# Questions for a Binder: Reading Replacements on a Cell Wall Protein

The target is a cell wall protein from *Drechmeria coniospora*.

Target sequence: MRLSNAFVLATTASAAAVSSPALPADDILLAINQSLRLVDSRAAMLVSQVRHGAINNVGTLADSYHELIFSLRGAVRAVDDVWRPLPKDAPMRIVESLRPFQKIPASLRSALKERLDAIAERPGGCQAVDDNNRQLGLDFDRLYWEIASSSSFSAIHETVSSQQKQFETAMRELTDEFSSRCLRRAQASA

Starting binder, the first current lead: MKEFDIFSPDFTLSDFYELLAQNGEGDITIEELVLAFYEFQKDLAKNYPREYYDMWDRYYDRYRR

A model of the two together, with the target as the first chain:
């Protein structure tokens, strides 16, 4: 299905006369897991773009961050929807889908470290990356919180909350480290 | 027929699916739905940036509570 059709239908108001089936619980679980997989895919793309992409303007790098942010916001909306009974193995499937997230901060930190000079030499580069790193931290933290606080996932509350804290710590460390080093490097180049 | 506020902090993936289904577009796989919703977020941010980011500001205010 083309997105432009979905977009037009969503923005032109609710005109259809057909009754709408609710999304079944199994399909909600699949949607949550698929949304988490998309996040992981977009994170890998961001890391690759930082490490190997042309950083000839800050906008291209910002676009890659935004792709990941949009995937996170989609996932939040999928999780926020889970007020229905889910399959009994759903909590463990969610934990499995979240596990790859733990590698994202280290991968991003490594890629940003390799490209620090290139980013710092661009006007506004340090600030743009800093702003996006902080936004990523907020959007990931929200996603973890939505999962951890859901009554449908109470059995994994402690596990997800622990992963959230580990991820938050790693993201804060990379964000602060990059911000301070990038700004000093940019000032040295002025 | 259900009316949807696509800029509401309460608009979910299931609401998006219901909107598509009401308009005859509900015959999609879950993978297609997830991708369509992801692209929908991008299109809202591009075409209605003030409304989209205001909605997320309101959503994050609820998170802090």

Every structure here is modelled, and whatever is said about binding is a computer's prediction, not a measurement.

## 1. Ile6Arg/Glu32Phe/Leu33Glu

I have been asked to check this mutant, so help me: is Ile6Arg/Glu32Phe/Leu33Glu predicted to be a better binder than the current lead? In the lead, loop residue Ile6 packs against the target's Ala10. On helix 2, Glu32 only grazes the target's Met1, while Leu33 sits against its Leu23.

Result: No, it is predicted to be a far poorer binder, and the lead stays. Arg6 hydrogen-bonds to the backbone of the target's Ala10 and Phe32 covers Met1 and Arg2, but Glu33 has little hold on Leu23. A likely reason is that a charged side chain suits that greasy neighbor badly.

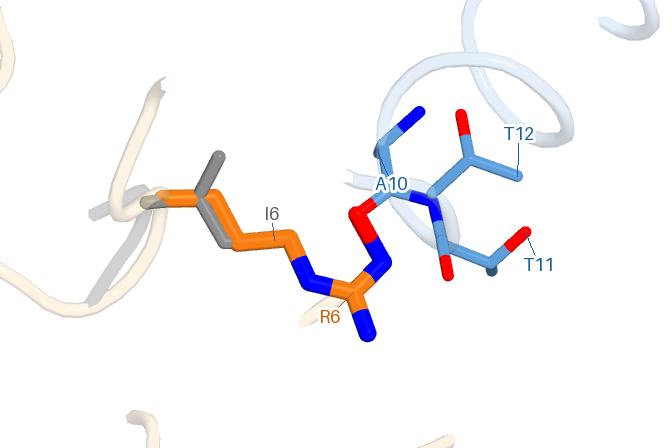
Close-up of Ile6Arg, with the old side chain in gray, the new one in orange and the target's Ala10, Thr11 and Thr12 in blue. Only one of the repeated predictions is pictured each time, with dashes for its possible hydrogen bonds; the discussion ignores those that don't recur across predictions.

## 2. Glu3Ala/Leu13Ile/Ala36Arg

Might this mutant be expected to bind the target more poorly? Glu3, in the first loop, lies near the target's Ser14 with little contact. Leu13, on helix 1, packs on Ala78. Ala36, on helix 2, brushes Met1 and Leu3.

Result: No, predicted binding is about the same, and the lead stays. The modelled pose moves, yet Ile13 still packs on Ala78. Ala3 makes only slight contact and Arg36 finds no lasting partner. Isoleucine is close to leucine in size and greasiness, which probably explains why position 13 takes the swap.

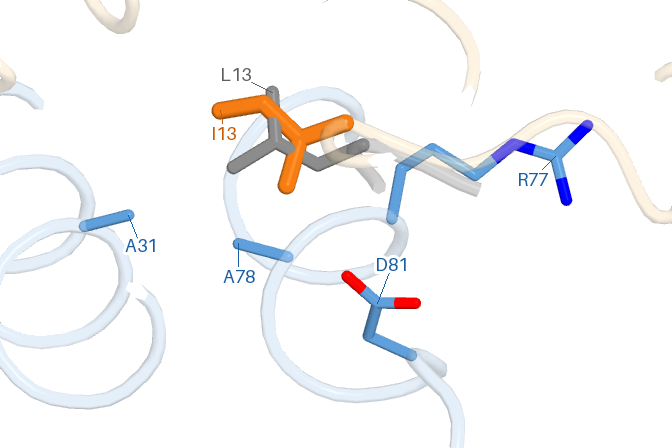
Close-up of Leu13Ile with the target's Ala31, Arg77, Ala78 and Asp81.

## 3. Phe11Met/Glu31Gln/Asp43Gly

Suppose I am deciding whether to order this mutant: is its predicted binding better or worse than the current lead's? Phe11, in the loop before helix 1, hydrogen-bonds through its backbone to the target's Arg77. On helix 2, Glu31 packs on Gln34 and Asp43 lies at the fringe of Phe7.

Result: Neither; the prediction puts them level, and the lead stays. Met11 keeps the backbone bond to Arg77, Gln31 loosens its hold on Gln34, and Gly43 is as marginal as Asp43. Since the bond at position 11 comes from the backbone, changing the side chain may matter little.

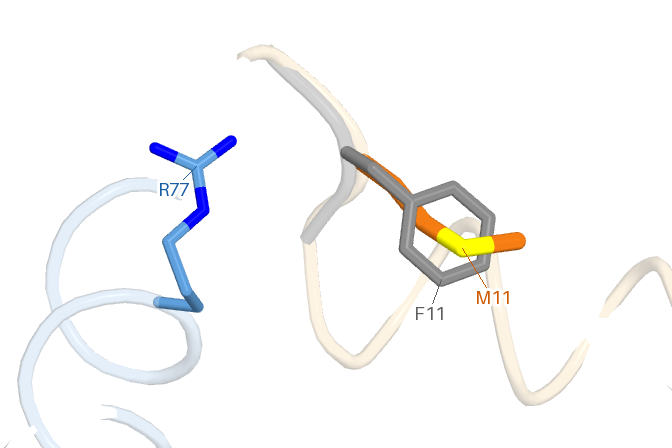
Close-up of Phe11Met with the target's Arg77.

## 4. Pro9Trp/Phe11Glu/Tyr60Asn

Better, worse or tie: which tag does the prediction give this mutant? Pro9 and Phe11 both hydrogen-bond to the target's Arg77 through their backbones. Tyr60, on helix 3, packs on Asp139 and Arg142 and hydrogen-bonds to Asp139.

Result: Worse, by prediction, so the lead stays. Trp9 has no steady contact, while Glu11 keeps its backbone bond. Asn60 hydrogen-bonds to Arg142 but gives up Asp139, and the pose moves. One plausible reason is that asparagine is smaller than tyrosine and has no ring to cover this patch.

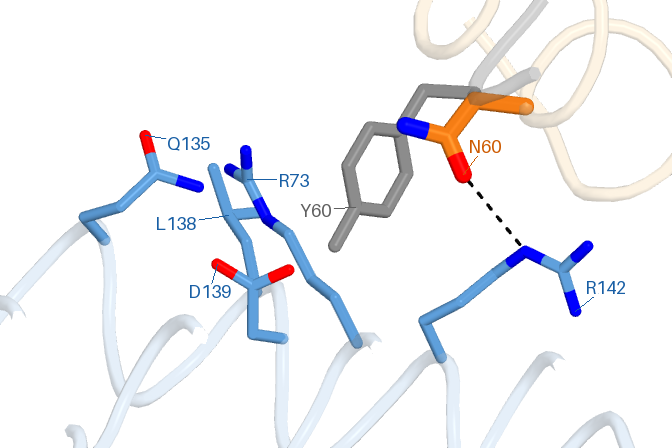
Close-up of Tyr60Asn with the target's Arg73, Gln135, Leu138, Asp139 and Arg142.

## 5. Ile6Thr/Glu18Asp/Glu39Asp

Here is another to check: is this mutant predicted to be a better binder than the current lead? Ile6 again packs on the target's Ala10. Glu18, on helix 1, packs on Ser20, and Glu39, on helix 2, has no steady contact.

Result: No, the two are predicted to be on par, and the lead stays. Thr6 lets go of the target, Asp18 only skims Ser20, and Asp39 remains idle. The likeliest reading is that the contacts lost at positions 6 and 18 contribute little.

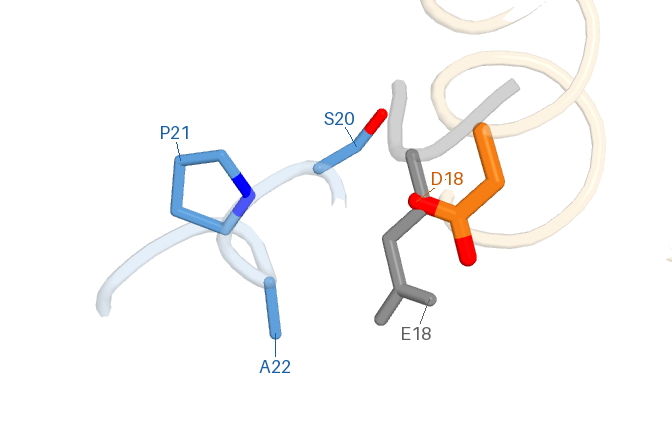
Close-up of Glu18Asp with the target's Ser20, Pro21 and Ala22.

## 6. Ser8Asn/Leu33Glu/Tyr59Ile

Should we expect this mutant to bind more poorly? Ser8 hydrogen-bonds to the target's Arg77 through its backbone. Leu33 packs on Leu23. Tyr59, on helix 3, packs on Val76, Arg77 and Arg142 and hydrogen-bonds to Glu146.

Result: Yes, much poorer binding is predicted, and the lead stays. Asn8 keeps the backbone bond, but Glu33 again barely meets Leu23. Ile59 retains only a backbone hydrogen bond, to Arg142, in a shifted pose. Isoleucine lacks tyrosine's ring and hydroxyl, a probable part of the loss, though Leu33Glu may share the blame.

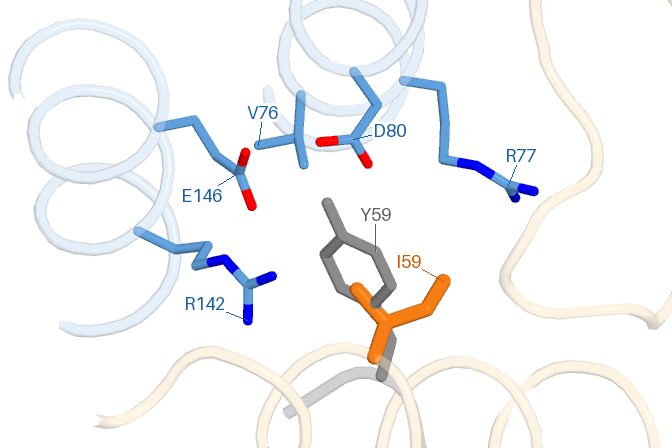
Close-up of Tyr59Ile with the target's Val76, Arg77, Asp80, Arg142 and Glu146.

## 7. Thr12Glu/Asn23Trp/Glu39Ile

If this mutant were on the order form, would its predicted binding be better or worse than the current lead's? Thr12, just before helix 1, packs on the target's Asp81 and hydrogen-bonds to it. Asn23, near the end of helix 1, packs on Leu9. Glu39 touches nothing steadily.

Result: Worse, and by a wide margin in the prediction; the lead stays. The model does not settle on a reliable arrangement, so no new contacts can be read. Glu12 would bring a negative charge towards the negative Asp81, and repulsion there is a reasonable suspicion.

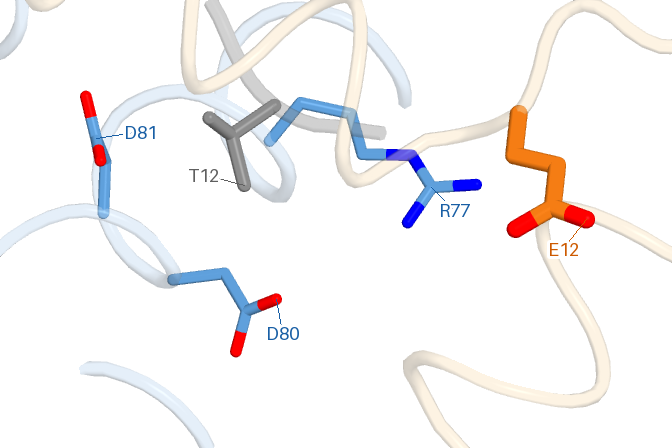
Close-up of Thr12Glu, the mutant laid onto the earlier design's pose, with the target's Arg77, Asp80 and Asp81.

## 8. Gln41Phe/Lys42Leu/Tyr59Pro

Which tag fits this mutant's predicted binding: better, worse or tie? On helix 2, Gln41 packs on the target's Phe70, and Lys42 packs on Glu67 and Phe70 while forming a salt bridge with Glu67. Tyr59 holds Val76, Arg77, Arg142 and Glu146, as before.

Result: Worse, with a large predicted drop, so the lead stays. Phe41 moves to Arg77, Leu42 keeps only Phe70, and Pro59 has no steady contact in a shifted pose. Proline fits poorly inside a helix, which may well disturb helix 3.

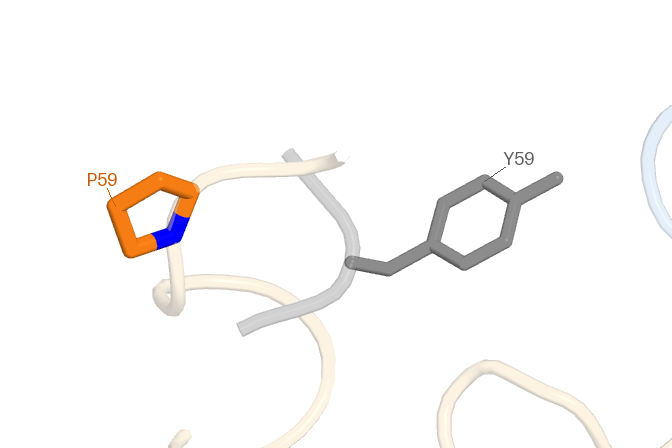
Close-up of Tyr59Pro, the old binder laid onto the new pose, with no target residue close enough to be drawn.

## 9. Glu25Phe/Phe37Met/Asp43Tyr

I would be glad of help with this one too: is the mutant predicted to beat the current lead? Glu25, in the loop between helices 1 and 2, has no steady contact. On helix 2, Phe37 packs on the target's Gly74 and Arg77, and Asp43 barely reaches Phe7.

Result: Yes, it is predicted to be the better binder, and it becomes the current lead. Phe25 now packs on Ala6, Tyr43 packs on Phe7 and Thr11, and Met37 keeps both old partners. The gain plausibly comes from aromatic rings covering greasy target surface that the acids left open, though the three replacements are not separated.

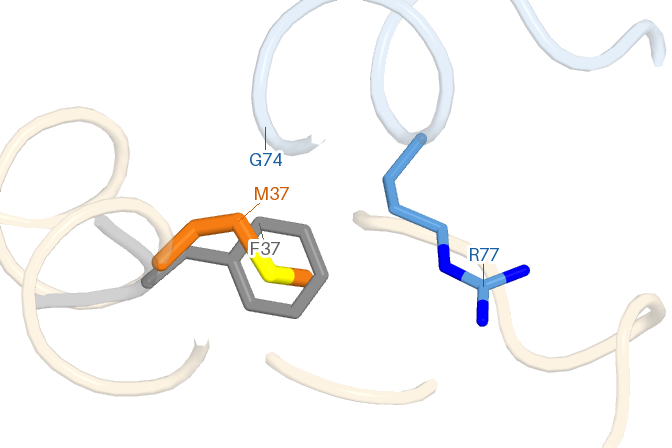
Close-up of Phe37Met with the target's Gly74 and Arg77.

## 10. Asn23Val/Gln41Glu/Met55Ser

Starting now from the new lead, might this mutant be expected to bind more poorly? Asn23 has only a light touch on the target's Leu9. Gln41 packs on Phe70 and Arg73. Met55, on helix 3, grazes Arg77.

Result: No, stronger binding is predicted, and it takes over as the current lead. Val23 packs on Leu9, and Glu41 adds Arg77 to its partners, with a salt bridge. Ser55 loses its faint contact. Opposite charges meeting at Glu41 and Arg77 offer a likely reason, but Val23 could contribute too.

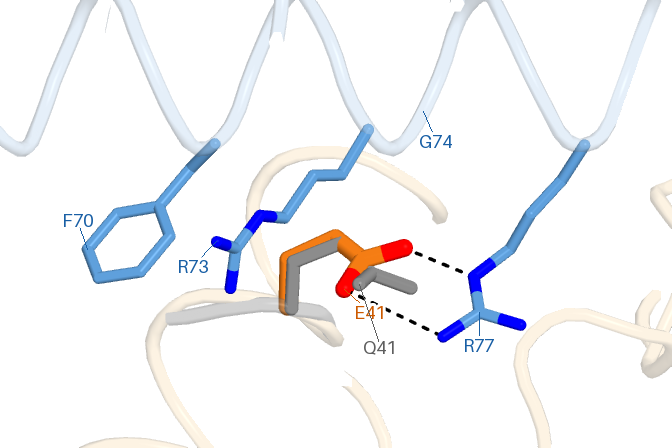
Close-up of Gln41Glu with the target's Phe70, Arg73, Gly74 and Arg77.

## 11. Leu13Ile/Glu32Gln/Leu35Phe

Would you order this mutant: is its predicted binding better or worse than the current lead's? Leu13 packs on the target's Ala78 and shares a backbone-to-backbone hydrogen bond with Arg77. Glu32 has no steady contact, and Leu35, on helix 2, packs on Leu38.

Result: Neither; predicted binding is about the same, and the lead stays. Ile13 keeps both interactions and Gln32 stays idle. Phe35 leaves Leu38 and scarcely reaches Arg42. The similar shape of isoleucine again probably accounts for the tolerance at position 13.

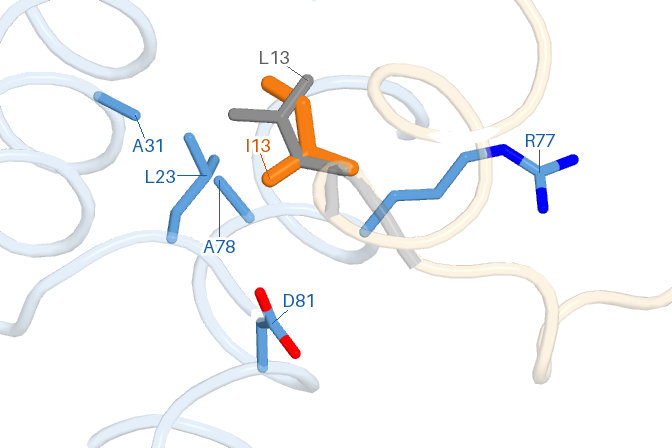
Close-up of Leu13Ile with the target's Leu23, Ala31, Arg77, Ala78 and Asp81.

## 12. Phe4Ile/Phe16Val/Leu20Pro

Tag this mutant's predicted binding: better, worse or tie? Phe4, in the first loop, shares a backbone-to-backbone hydrogen bond with the target's Ser14. On helix 1, Phe16 packs on Phe7 and Leu20 lightly meets Ala6.

Result: Worse, by a large predicted margin, and the lead stays. Ile4 loses the hydrogen bond and has only faint contacts, while Val16 and Pro20 have none that last. A proline within helix 1 probably disturbs it, but the smaller Val16 may also cost something.

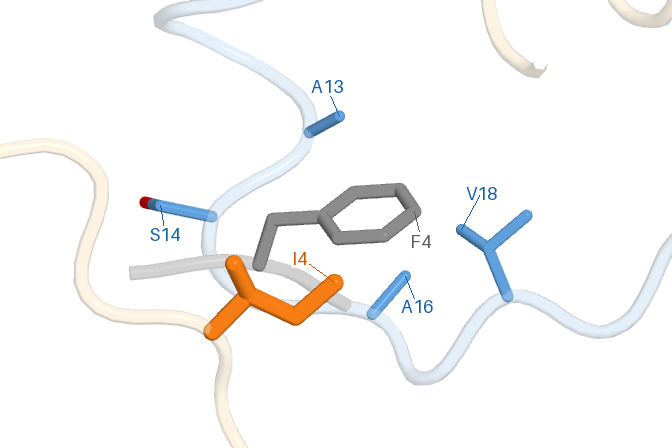
Close-up of Phe4Ile with the target's Ala13, Ser14, Ala16 and Val18.

## 13. Glu41Leu/Lys42Met/Tyr60Phe

Let us check this mutant together: is it predicted to be a better binder than the current lead? Glu41 packs on the target's Phe70, Arg73 and Arg77, with a salt bridge to Arg77. Lys42 has its salt bridge with Glu67. Tyr60 packs on Leu138, Asp139 and Arg142 and hydrogen-bonds to Asp139.

Result: No, it is predicted to be far poorer, and the lead stays. Leu41 keeps Phe70 and Arg73, Met42 keeps its packing, and Phe60 keeps its packing too. What disappears is polar: two salt bridges and a hydrogen bond. That shared loss is the likely reason, with no single replacement to blame.

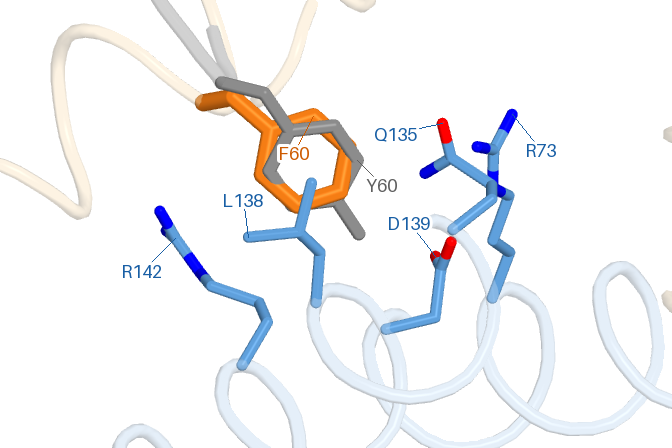
Close-up of Tyr60Phe with the target's Arg73, Gln135, Leu138, Asp139 and Arg142.

## 14. Phe4Ala/Glu18Asp/Glu39Gln

Is poorer binding to be expected from this mutant? Phe4 has its backbone pairing with the target's Ser14. Glu18 skims Ser20 and Pro21, and Glu39 packs on Phe7.

Result: No, binding is predicted to be similar, and the lead stays. Ala4 loses the Ser14 bond but packs on Val18, the side chain of Asp18 hydrogen-bonds to the backbone of Ser19, and Gln39 still packs on Phe7. These new contacts perhaps offset the lost one.

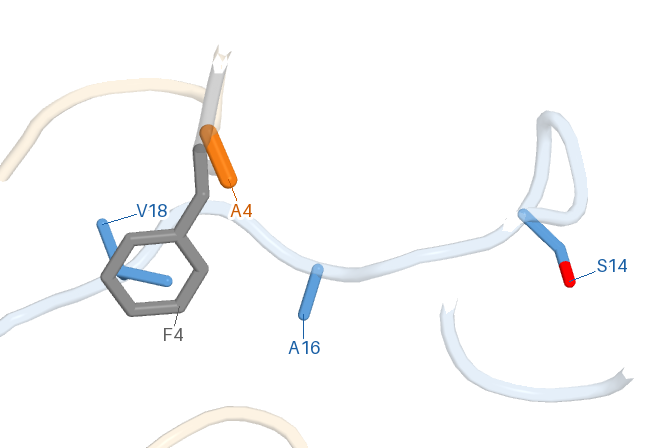
Close-up of Phe4Ala with the target's Ser14, Ala16 and Val18.

## 15. Leu13Phe/Leu35Ala/Tyr53Leu

If we were to order this mutant, would we expect better or worse binding than the current lead's? Leu13 has its Ala78 packing and its backbone bond with the target's Arg77. Leu35 packs on Leu38, and Tyr53, on helix 3, grazes Phe70 and Arg73.

Result: Worse, according to the prediction, so the lead stays. Phe13 spreads over Leu23, Ala31, Ala78 and Asp81 but loses the Arg77 bond, while Ala35 and Leu53 have no steady contact. The contacts do not settle the cause: Phe13 gains packing, and losing Leu38 did no evident harm with Phe35.

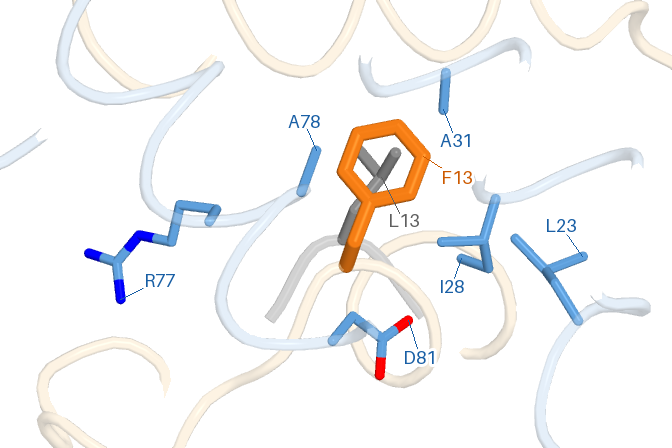
Close-up of Leu13Phe with the target's Leu23, Ile28, Ala31, Arg77, Ala78 and Asp81.

## 16. Glu31Arg/Phe40Trp/Trp56Tyr

And the predicted tag for this mutant: better, worse or tie? Glu31 barely meets the target's Gln34. Phe40, on helix 2, packs on Phe7, and Trp56, on helix 3, packs on Arg73.

Result: Tie, as predicted binding goes, and the lead stays. Arg31 is as marginal as Glu31, Trp40 adds Ala10 to Phe7, and Tyr56 keeps Arg73 while hydrogen-bonding to Arg77. Exchanging one aromatic for another probably preserves most of the packing.

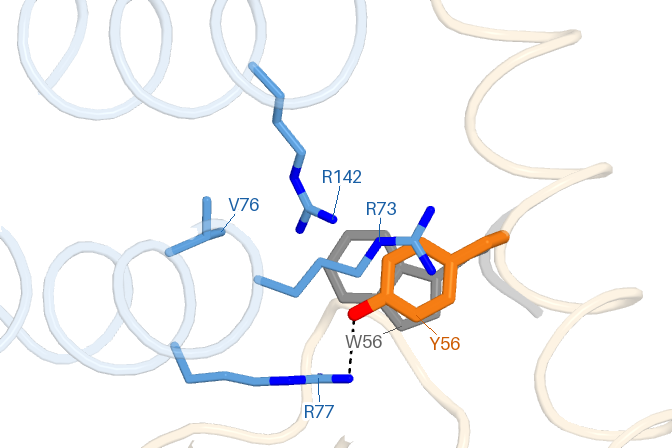
Close-up of Trp56Tyr with the target's Arg73, Val76, Arg77 and Arg142.

## What this target wants from a binder

The overall best is the mutant from question 10, which carries Val23, Phe25, Met37, Glu41, Tyr43 and Ser55 and is predicted to be a better binder than the starting design.

Final binder: MKEFDIFSPDFTLSDFYELLAQVGFGDITIEELVLAMYEFEKYLAKNYPREYYDSWDRYYDRYRR

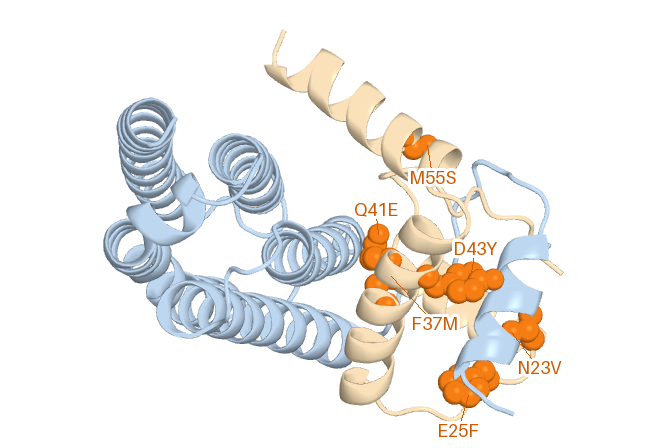
The whole final complex, with the target in pale blue, the binder in pale orange and the side chains that differ from the start as orange spheres.

The predictions favor greasy or aromatic side chains against the first stretch of the target: Val23 on Leu9, Phe25 on Met1, Leu3 and Ala6, and Tyr43 on Phe7 and Val8. Position 40 accepts phenylalanine or tryptophan. Leu33, facing Leu23, is best left greasy, since glutamate there appears in two mutants predicted to be far poorer, though never alone.

Further along, charge matters. Glu41 suits Arg77 and Lys42 suits Glu67; mutants with greasy side chains at both positions fare far worse in the predictions, always alongside a third replacement. On helix 3, tyrosines look wise at 59 and 60, near Arg142 and Asp139, with the same caution about combined edits. Position 56 takes tryptophan or tyrosine.

Some positions are forgiving. Leu13 can become isoleucine, and positions 6, 11 and 18 each tolerate at least one replacement. What the predictions advise against is a proline inside a helix, or an added negative charge beside Asp81, although neither is tested by itself.